Designing an antibody against a Fusobacterium ACT domain-containing protein

Target sequence: MTTLYIKARYTPWTLSRLMGLTSRLGILIRNISLDVEEKDSTISISFEEELSKSTHLKKQIERLVDVFEVKEA

Starting antibody Fv: VH: QVQLVQSGAEVKKPGASVKVSCKASGYNFTDGSIHWVRQAPGQRLEWMGWIDPDGGYTRYSQKFQDRVTITRDTSTTTAYMELSSLRSEDTAVYYCALTYYELGIDALDIWGQGTMVTVSS VL: DIVMTQSPDSLAVSLGERATINCKSSQSLDDFIFGNNYLAWYQQKPGQPPNLLIYWASSRASGVPDRFSGSGSGTDFTLTISSLQAEDVAVYYCHQLYSIPLTFGGGTKVEIK

Here is the predicted structure of the unmutated complex.
Amino acid sequence: MTTLYIKARYTPWTLSRLMGLTSRLGILIRNISLDVEEKDSTISISFEEELSKSTHLKKQIERLVDVFEVKEA
Amino acid sequence: QVQLVQSGAEVKKPGASVKVSCKASGYNFTDGSIHWVRQAPGQRLEWMGWIDPDGGYTRYSQKFQDRVTITRDTSTTTAYMELSSLRSEDTAVYYCALTYYELGIDALDIWGQGTMVTVSS
Amino acid sequence: DIVMTQSPDSLAVSLGERATINCKSSQSLDDFIFGNNYLAWYQQKPGQPPNLLIYWASSRASGVPDRFSGSGSGTDFTLTISSLQAEDVAVYYCHQLYSIPLTFGGGTKVEIK
């Protein structure tokens, strides 16, 4: 189980881009949650994958527009 | 009227730094991101980085990561881009551009007039 | 990095005729869920900053004439000028807004034949 915490600007498109990325990489999401405070959001996403694929996903999420940072639990 | 007004042209020597300003007006400064894009003579547009003015968070193109710093001053509604260790290939027009969050338009809608930076010995 | 490839590099079109510009991305720009495509088109005239024409691949920006239209999805996109006017002589750029660096295409110069 890998959980990523994503801090991003809250826009309708940030979550959409994230879902597009996970779909293209074939990531089976176990849990996803969104917490919004004013203009910012924290997204947590949990999935089971091998370390190399998890590391690749984290790097790709960090490059999405409006993403500020990504931390691993 | 939403407007971005940039500082004037600069001539610099190799190894120096340049800091270009971008004064925003006509909207709430924290409601949109400011991007910096440059264009060398006869070349394509090249994205350098962006800043979220509300929290001051920045992201940079890896190409410029070591040399570029983007900042803002919310009290003057001004963004800045500083490029250090200048080389002749940094000669270009530097633009600031705005994306509005509120409308959900995911594009660079408003552009500054551009700042010519010339790097020569 | 997502590579944006435009074709042709230049084209000459008679006044009133159709101009067609293609843009390909090395990676899908589709969000998969809502069908949004994170691609914009800009017009740039000499000595001027770029001017936004199209966002989300097919939505015209405010004040952009109806003769400009965008289409395509995924990795293949098209800008069409249905009836070229003299003031449309410019360089046109596609631009992806999915992942940093937010890369531009190489540009397409449109001229009057």

Residues are numbered sequentially along each chain, and antibody residues are labelled heavy or light. On this ACT domain-containing protein, the heavy chain meets the strand residues Arg9 and Phe68 and the loop residue Lys39. The light chain covers the target's helical Arg17, Arg24 and Arg63, along with Trp13, Leu64 and Val65 in loops. Every structure and outcome here is predicted, and none is measured.

Trial 1. What happens on changing light aspartate 31 to lysine and light tyrosine 38 to methionine?

Result: A large predicted loss, so the starting design stays. Light Asp31 rests against target Ser16, and light Tyr38 against target Trp13 and Arg17. The variant cannot be placed reliably on the target, leaving its contacts unknown. Losing an aromatic ring or adding positive charge near an arginine-rich surface could be responsible.

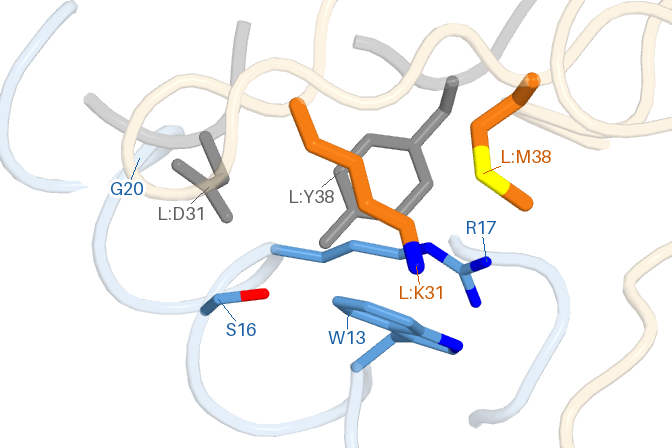
Light aspartate 31 to lysine and tyrosine 38 to methionine near target Trp13, Ser16 and Arg17, with old side chains gray, new ones orange and target residues blue. Throughout, dashed lines are the polar contacts of just the one model drawn; the text counts only contacts that most of the models share.

Trial 2. What about light aspartate 31 to arginine with light isoleucine 100 to tryptophan?

Result: This is a poorer predicted binder and is dropped. Light Ile100 lies against target Arg63, their backbones hydrogen-bonded. Again the variant's position is uncertain. Tryptophan may be too bulky for that close approach, or positive charge at light 31 may be unwelcome.

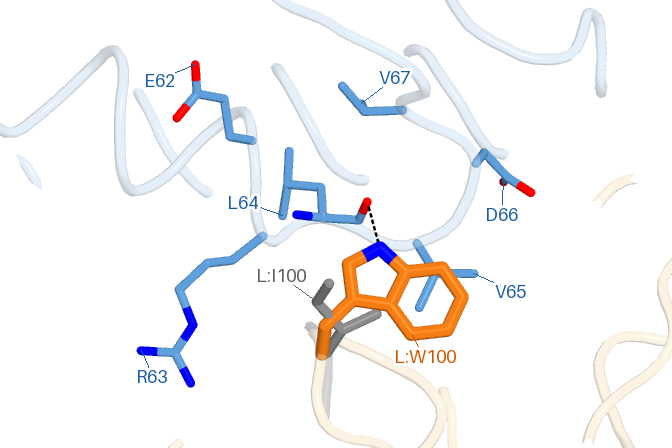
Light isoleucine 100 to tryptophan near target Arg63, Leu64 and Val65.

Trial 3. How does the design respond to heavy aspartate 54 to tyrosine and light serine 99 to tyrosine?

Result: Predicted affinity increases, making this the best design so far. Heavy Asp54 sits near the similarly charged target Asp40, whereas tyrosine lies along target Glu38, Lys39 and Asp40 and hydrogen-bonds to Glu38. Light Tyr99 keeps serine's contact with target Arg63, reaches Leu64 and hydrogen-bonds to Arg24. Elsewhere, heavy Trp50 gains a hydrogen bond to the target's Val65 backbone, while light Asp1 loses its salt bridge to target Arg63. Reduced repulsion and broader packing may both contribute.

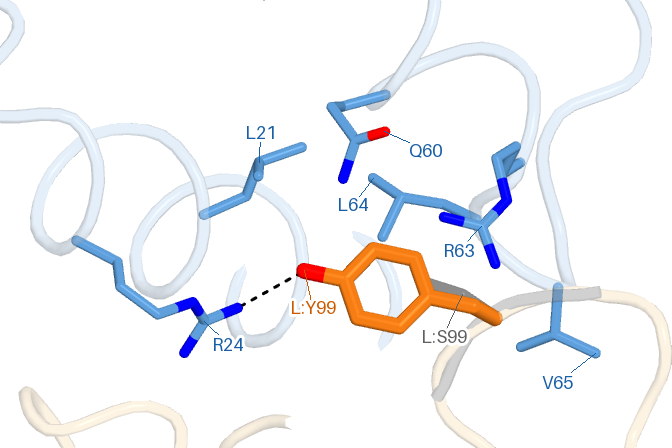
Light serine 99 to tyrosine near target Arg24, Arg63 and Leu64.

Trial 4. What follows from heavy glycine 55 to lysine and heavy leucine 108 to phenylalanine?

Result: The prediction is about level, and neither is kept. Unlike glycine, the lysine reaches target Asp40 and forms a salt bridge. Heavy 108 has no lasting contact in either form. A new charge pair may only repay the cost of displacing water around it.

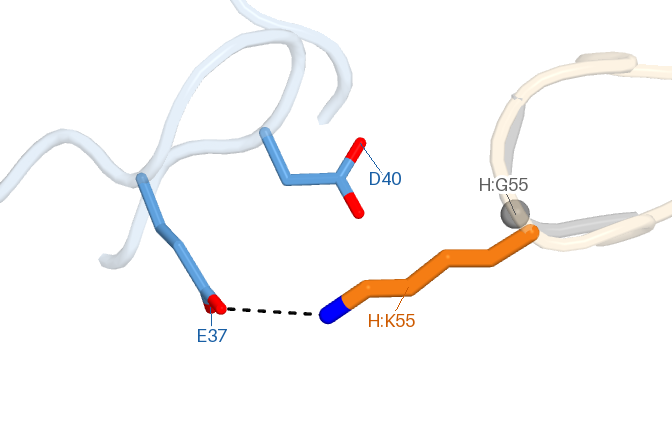
Heavy glycine 55 to lysine near target Glu37 and Asp40.

Trial 5. How do heavy tyrosine 57 to asparagine and light tyrosine 99 to arginine fare?

Result: The pair comes out behind in the prediction and is discarded. Heavy Asn57 still touches target Phe68 but lacks tyrosine's packing and hydrogen bond with Lys7. Light Arg99 hydrogen-bonds to target Gln60, but gives up Leu64 and replaces the bond to Arg24 with a nearby like charge. These costs may outweigh the bonds gained, including light Asp1's restored salt bridge.

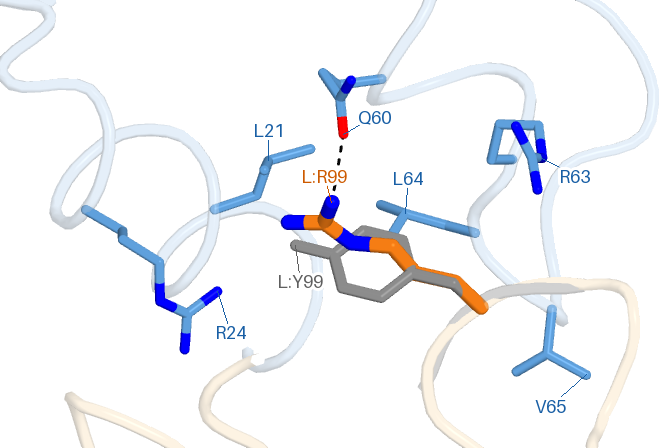
Light tyrosine 99 to arginine near target Arg24, Gln60 and Arg63.

Trial 6. What is the effect of heavy aspartate 106 to leucine and light leucine 102 to arginine?

Result: Predicted affinity decreases, so the trial 3 design stands. Heavy Leu106 keeps contact with target Trp13 but cannot replace aspartate's salt bridge to Arg17, which also loses its hydrogen bond to the light Leu97 backbone. Light Arg102 still touches target Val65, putting a charge beside a nonpolar residue. Either change could explain the decline.

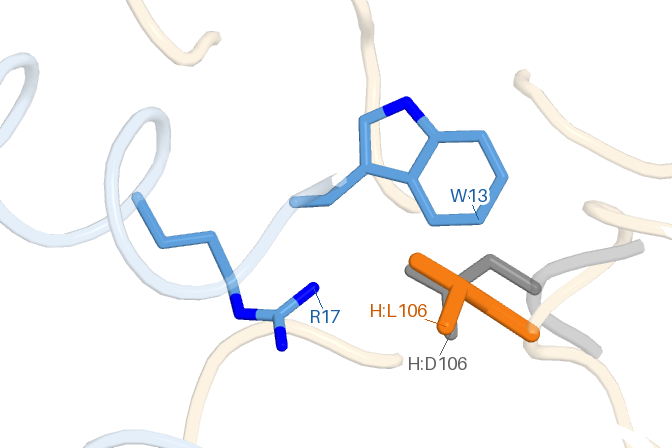
Heavy aspartate 106 to leucine near target Trp13 and Arg17.

Trial 7. Where do heavy tyrosine 57 to leucine and light phenylalanine 34 to leucine lead?

Result: Predicted binding hardly moves, and both are left behind. Heavy Leu57 retains target Phe68 while losing Lys7, and light Leu34 preserves the contact with target Ser16. Neither aromatic ring appears essential in this design.

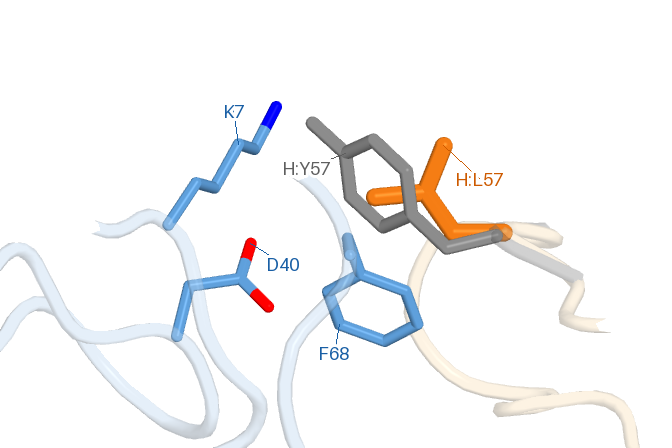
Heavy tyrosine 57 to leucine near target Lys7 and Phe68.

Trial 8. What comes of light phenylalanine 32 to glutamate and light leucine 97 to methionine?

Result: There is no clear predicted change, so neither is adopted. Light Phe32 only grazes target Arg24, while glutamate settles against it in a salt bridge, without evident benefit. Light 97 bonds to target Arg17 through its backbone, which methionine does as well.

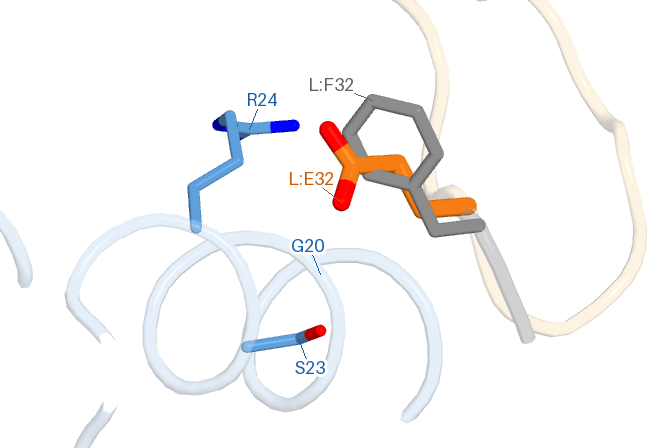
Light phenylalanine 32 to glutamate near target Ser23 and Arg24.

Trial 9. What if the substitutions are heavy tyrosine 101 to leucine and light tyrosine 99 to asparagine?

Result: A predicted loss, and the pair is set aside. Heavy Leu101 keeps target Arg9 and Thr11 but loses Trp13. Light Asn99 retains target Arg63, losing Leu64 and the hydrogen bond to Arg24. As in trial 5, light Tyr98 also loses its bond to the target's Arg17 backbone, suggesting that light Tyr99 helps position its neighbour.

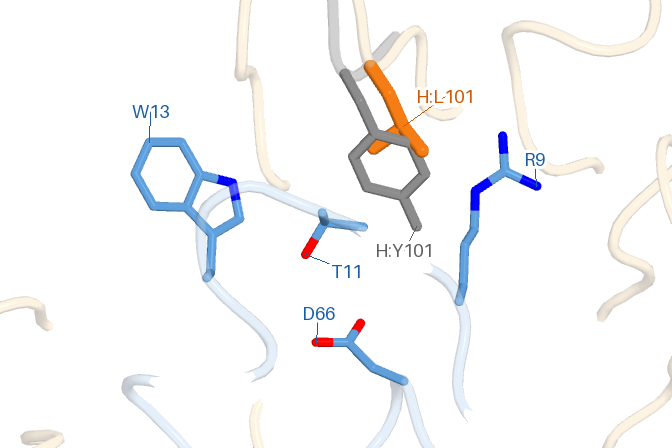
Heavy tyrosine 101 to leucine near target Arg9, Thr11 and Trp13.

Trial 10. How does heavy tyrosine 57 to serine combine with light isoleucine 33 to phenylalanine?

Result: The variant roughly ties in the prediction and is not retained. Heavy Ser57 touches target Phe68 but not Lys7. Light Phe33 extends isoleucine's contact with target Met19 to Ser23. Both changes may matter little, or they may cancel.

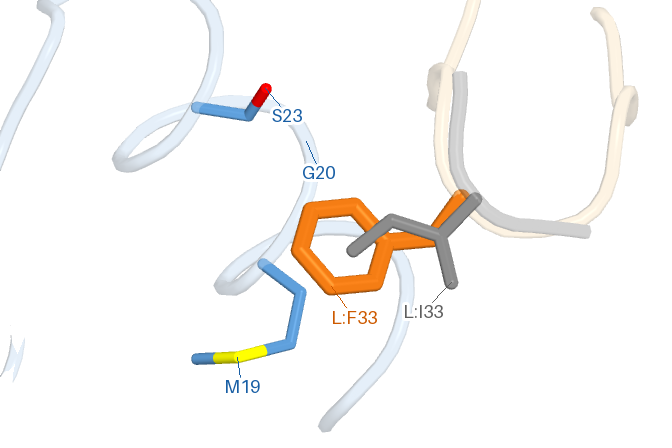
Light isoleucine 33 to phenylalanine near target Met19 and Ser23.

Trial 11. What happens with light serine 28 to threonine and light isoleucine 33 to proline?

Result: A large predicted gain, and both join the best design so far. Light Thr28 rests against target Arg24, which serine only brushes. Light Pro33 gives up isoleucine's contact with target Met19, and light Phe34 takes it over. These modest shifts do not explain so large a gain. Proline restricts the backbone and may favor a suitable loop shape, but its effect cannot be separated from threonine's.

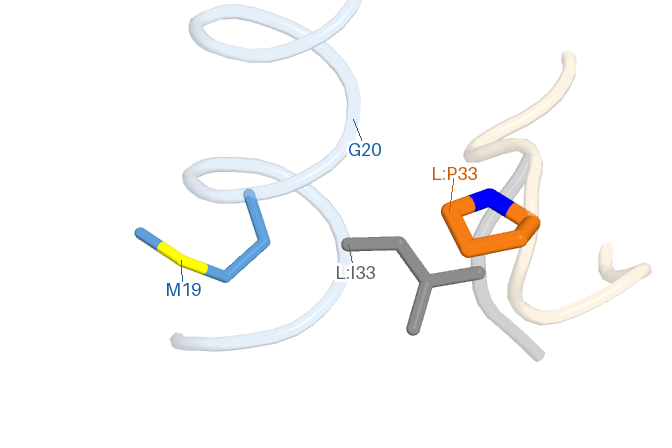
Light isoleucine 33 to proline near target Met19 and Gly20.

Trial 12. What do heavy leucine 108 to phenylalanine and light isoleucine 100 to leucine do?

Result: Predicted affinity stays about the same, and neither is carried forward. Heavy 108 again makes no persistent contact. Light Leu100 loses isoleucine's packing against target Arg63 but preserves the backbone hydrogen bond and the contact with Val65, which may be what matters here.

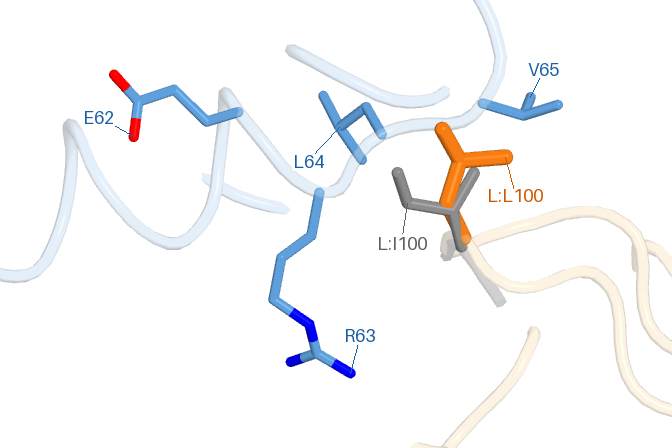
Light isoleucine 100 to leucine near target Arg63 and Val65.

Trial 13. How does the design take light tyrosine 38 to arginine and light proline 101 to tyrosine?

Result: It comes out far behind in the prediction, so both are rejected. Light Arg38 still touches target Trp13 and Arg17, but now sets positive charge beside that arginine. Light Asp31 and Phe34 lose target Ser16 and Met19, respectively. Neither residue at light 101 steadily touches the target, although removing proline could reshape the loop and compound the repulsion.

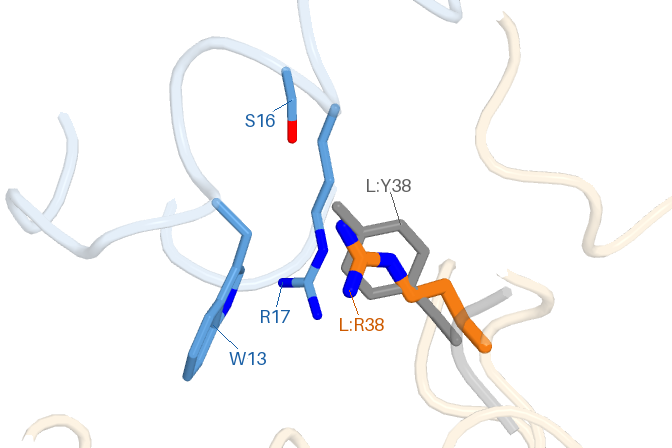
Light tyrosine 38 to arginine near target Trp13 and Arg17.

Trial 14. What about heavy aspartate 52 to asparagine with light proline 33 to leucine?

Result: This is a much poorer predicted binder, and the trial 11 design stays. Heavy Asn52 hydrogen-bonds to target Arg9 and Asp40, removing a like-charge pairing with Asp40 but sacrificing the salt bridge to Arg9. Light Leu33 reaches target Met19 and Ser23, while light Phe34 loses Met19. The missing charge, a less constrained loop, or both may be responsible.

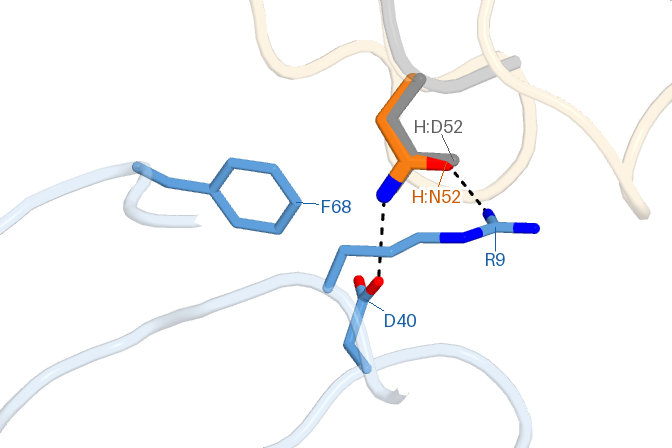
Heavy aspartate 52 to asparagine near target Arg9, Asp40 and Phe68.

Trial 15. What follows from heavy tyrosine 101 to lysine and light leucine 97 to phenylalanine?

Result: Predicted binding is essentially unchanged, and neither is kept. Heavy Lys101 only skims target Arg9 and Thr11, where tyrosine packs, and light Phe97 preserves the backbone bond to target Arg17. Some contacts with target Lys7 and Val65 disappear elsewhere, so the contacts do not explain the level outcome.

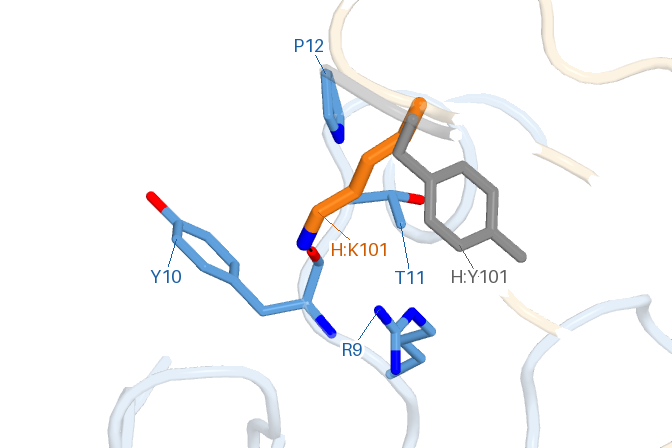
Heavy tyrosine 101 to lysine near target Arg9 and Thr11.

The best design overall comes from trial 11. With heavy Tyr54 and light Thr28, Pro33 and Tyr99, it is a far better predicted binder than the start, and its interface is modelled with confidence.

Final sequence: VH: QVQLVQSGAEVKKPGASVKVSCKASGYNFTDGSIHWVRQAPGQRLEWMGWIDPYGGYTRYSQKFQDRVTITRDTSTTTAYMELSSLRSEDTAVYYCALTYYELGIDALDIWGQGTMVTVSS VL: DIVMTQSPDSLAVSLGERATINCKSSQTLDDFPFGNNYLAWYQQKPGQPPNLLIYWASSRASGVPDRFSGSGSGTDFTLTISSLQAEDVAVYYCHQLYYIPLTFGGGTKVEIK

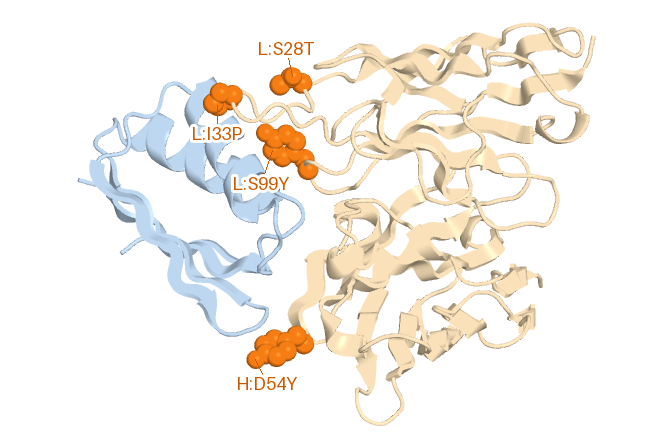
The final complex, with the target pale blue, the antibody pale orange and side chains that differ from the start as orange spheres.

What does this target want from a binder? Because substitutions come in pairs, the lesson for each position is an inference. The predictions favor aspartates at heavy 52 and 106, paired with target Arg9 and Arg17. They favor tyrosines, which combine broad packing with hydrogen bonding, at heavy 54 against target Glu38 to Asp40 and at light 99 against target Arg24, Arg63 and Leu64. They also favor an aromatic ring at light 38, and threonine at light 28 together with proline at light 33. Light Tyr98 and Ile100 supply backbone hydrogen bonds, and medium-sized nonpolar side chains at light 100 and 102 appear to suit target Val65.

Heavy 57, 101 and 108 and light 97 seem more tolerant, and extra salt bridges from heavy 55 or light 32 bring no clear predicted gain. The predictions argue against removing the charges that meet target Arg9 and Arg17, against great bulk at light 100, and against positive charge at light 31, 38, 99 or 102, on the side facing the target's arginine-rich helices.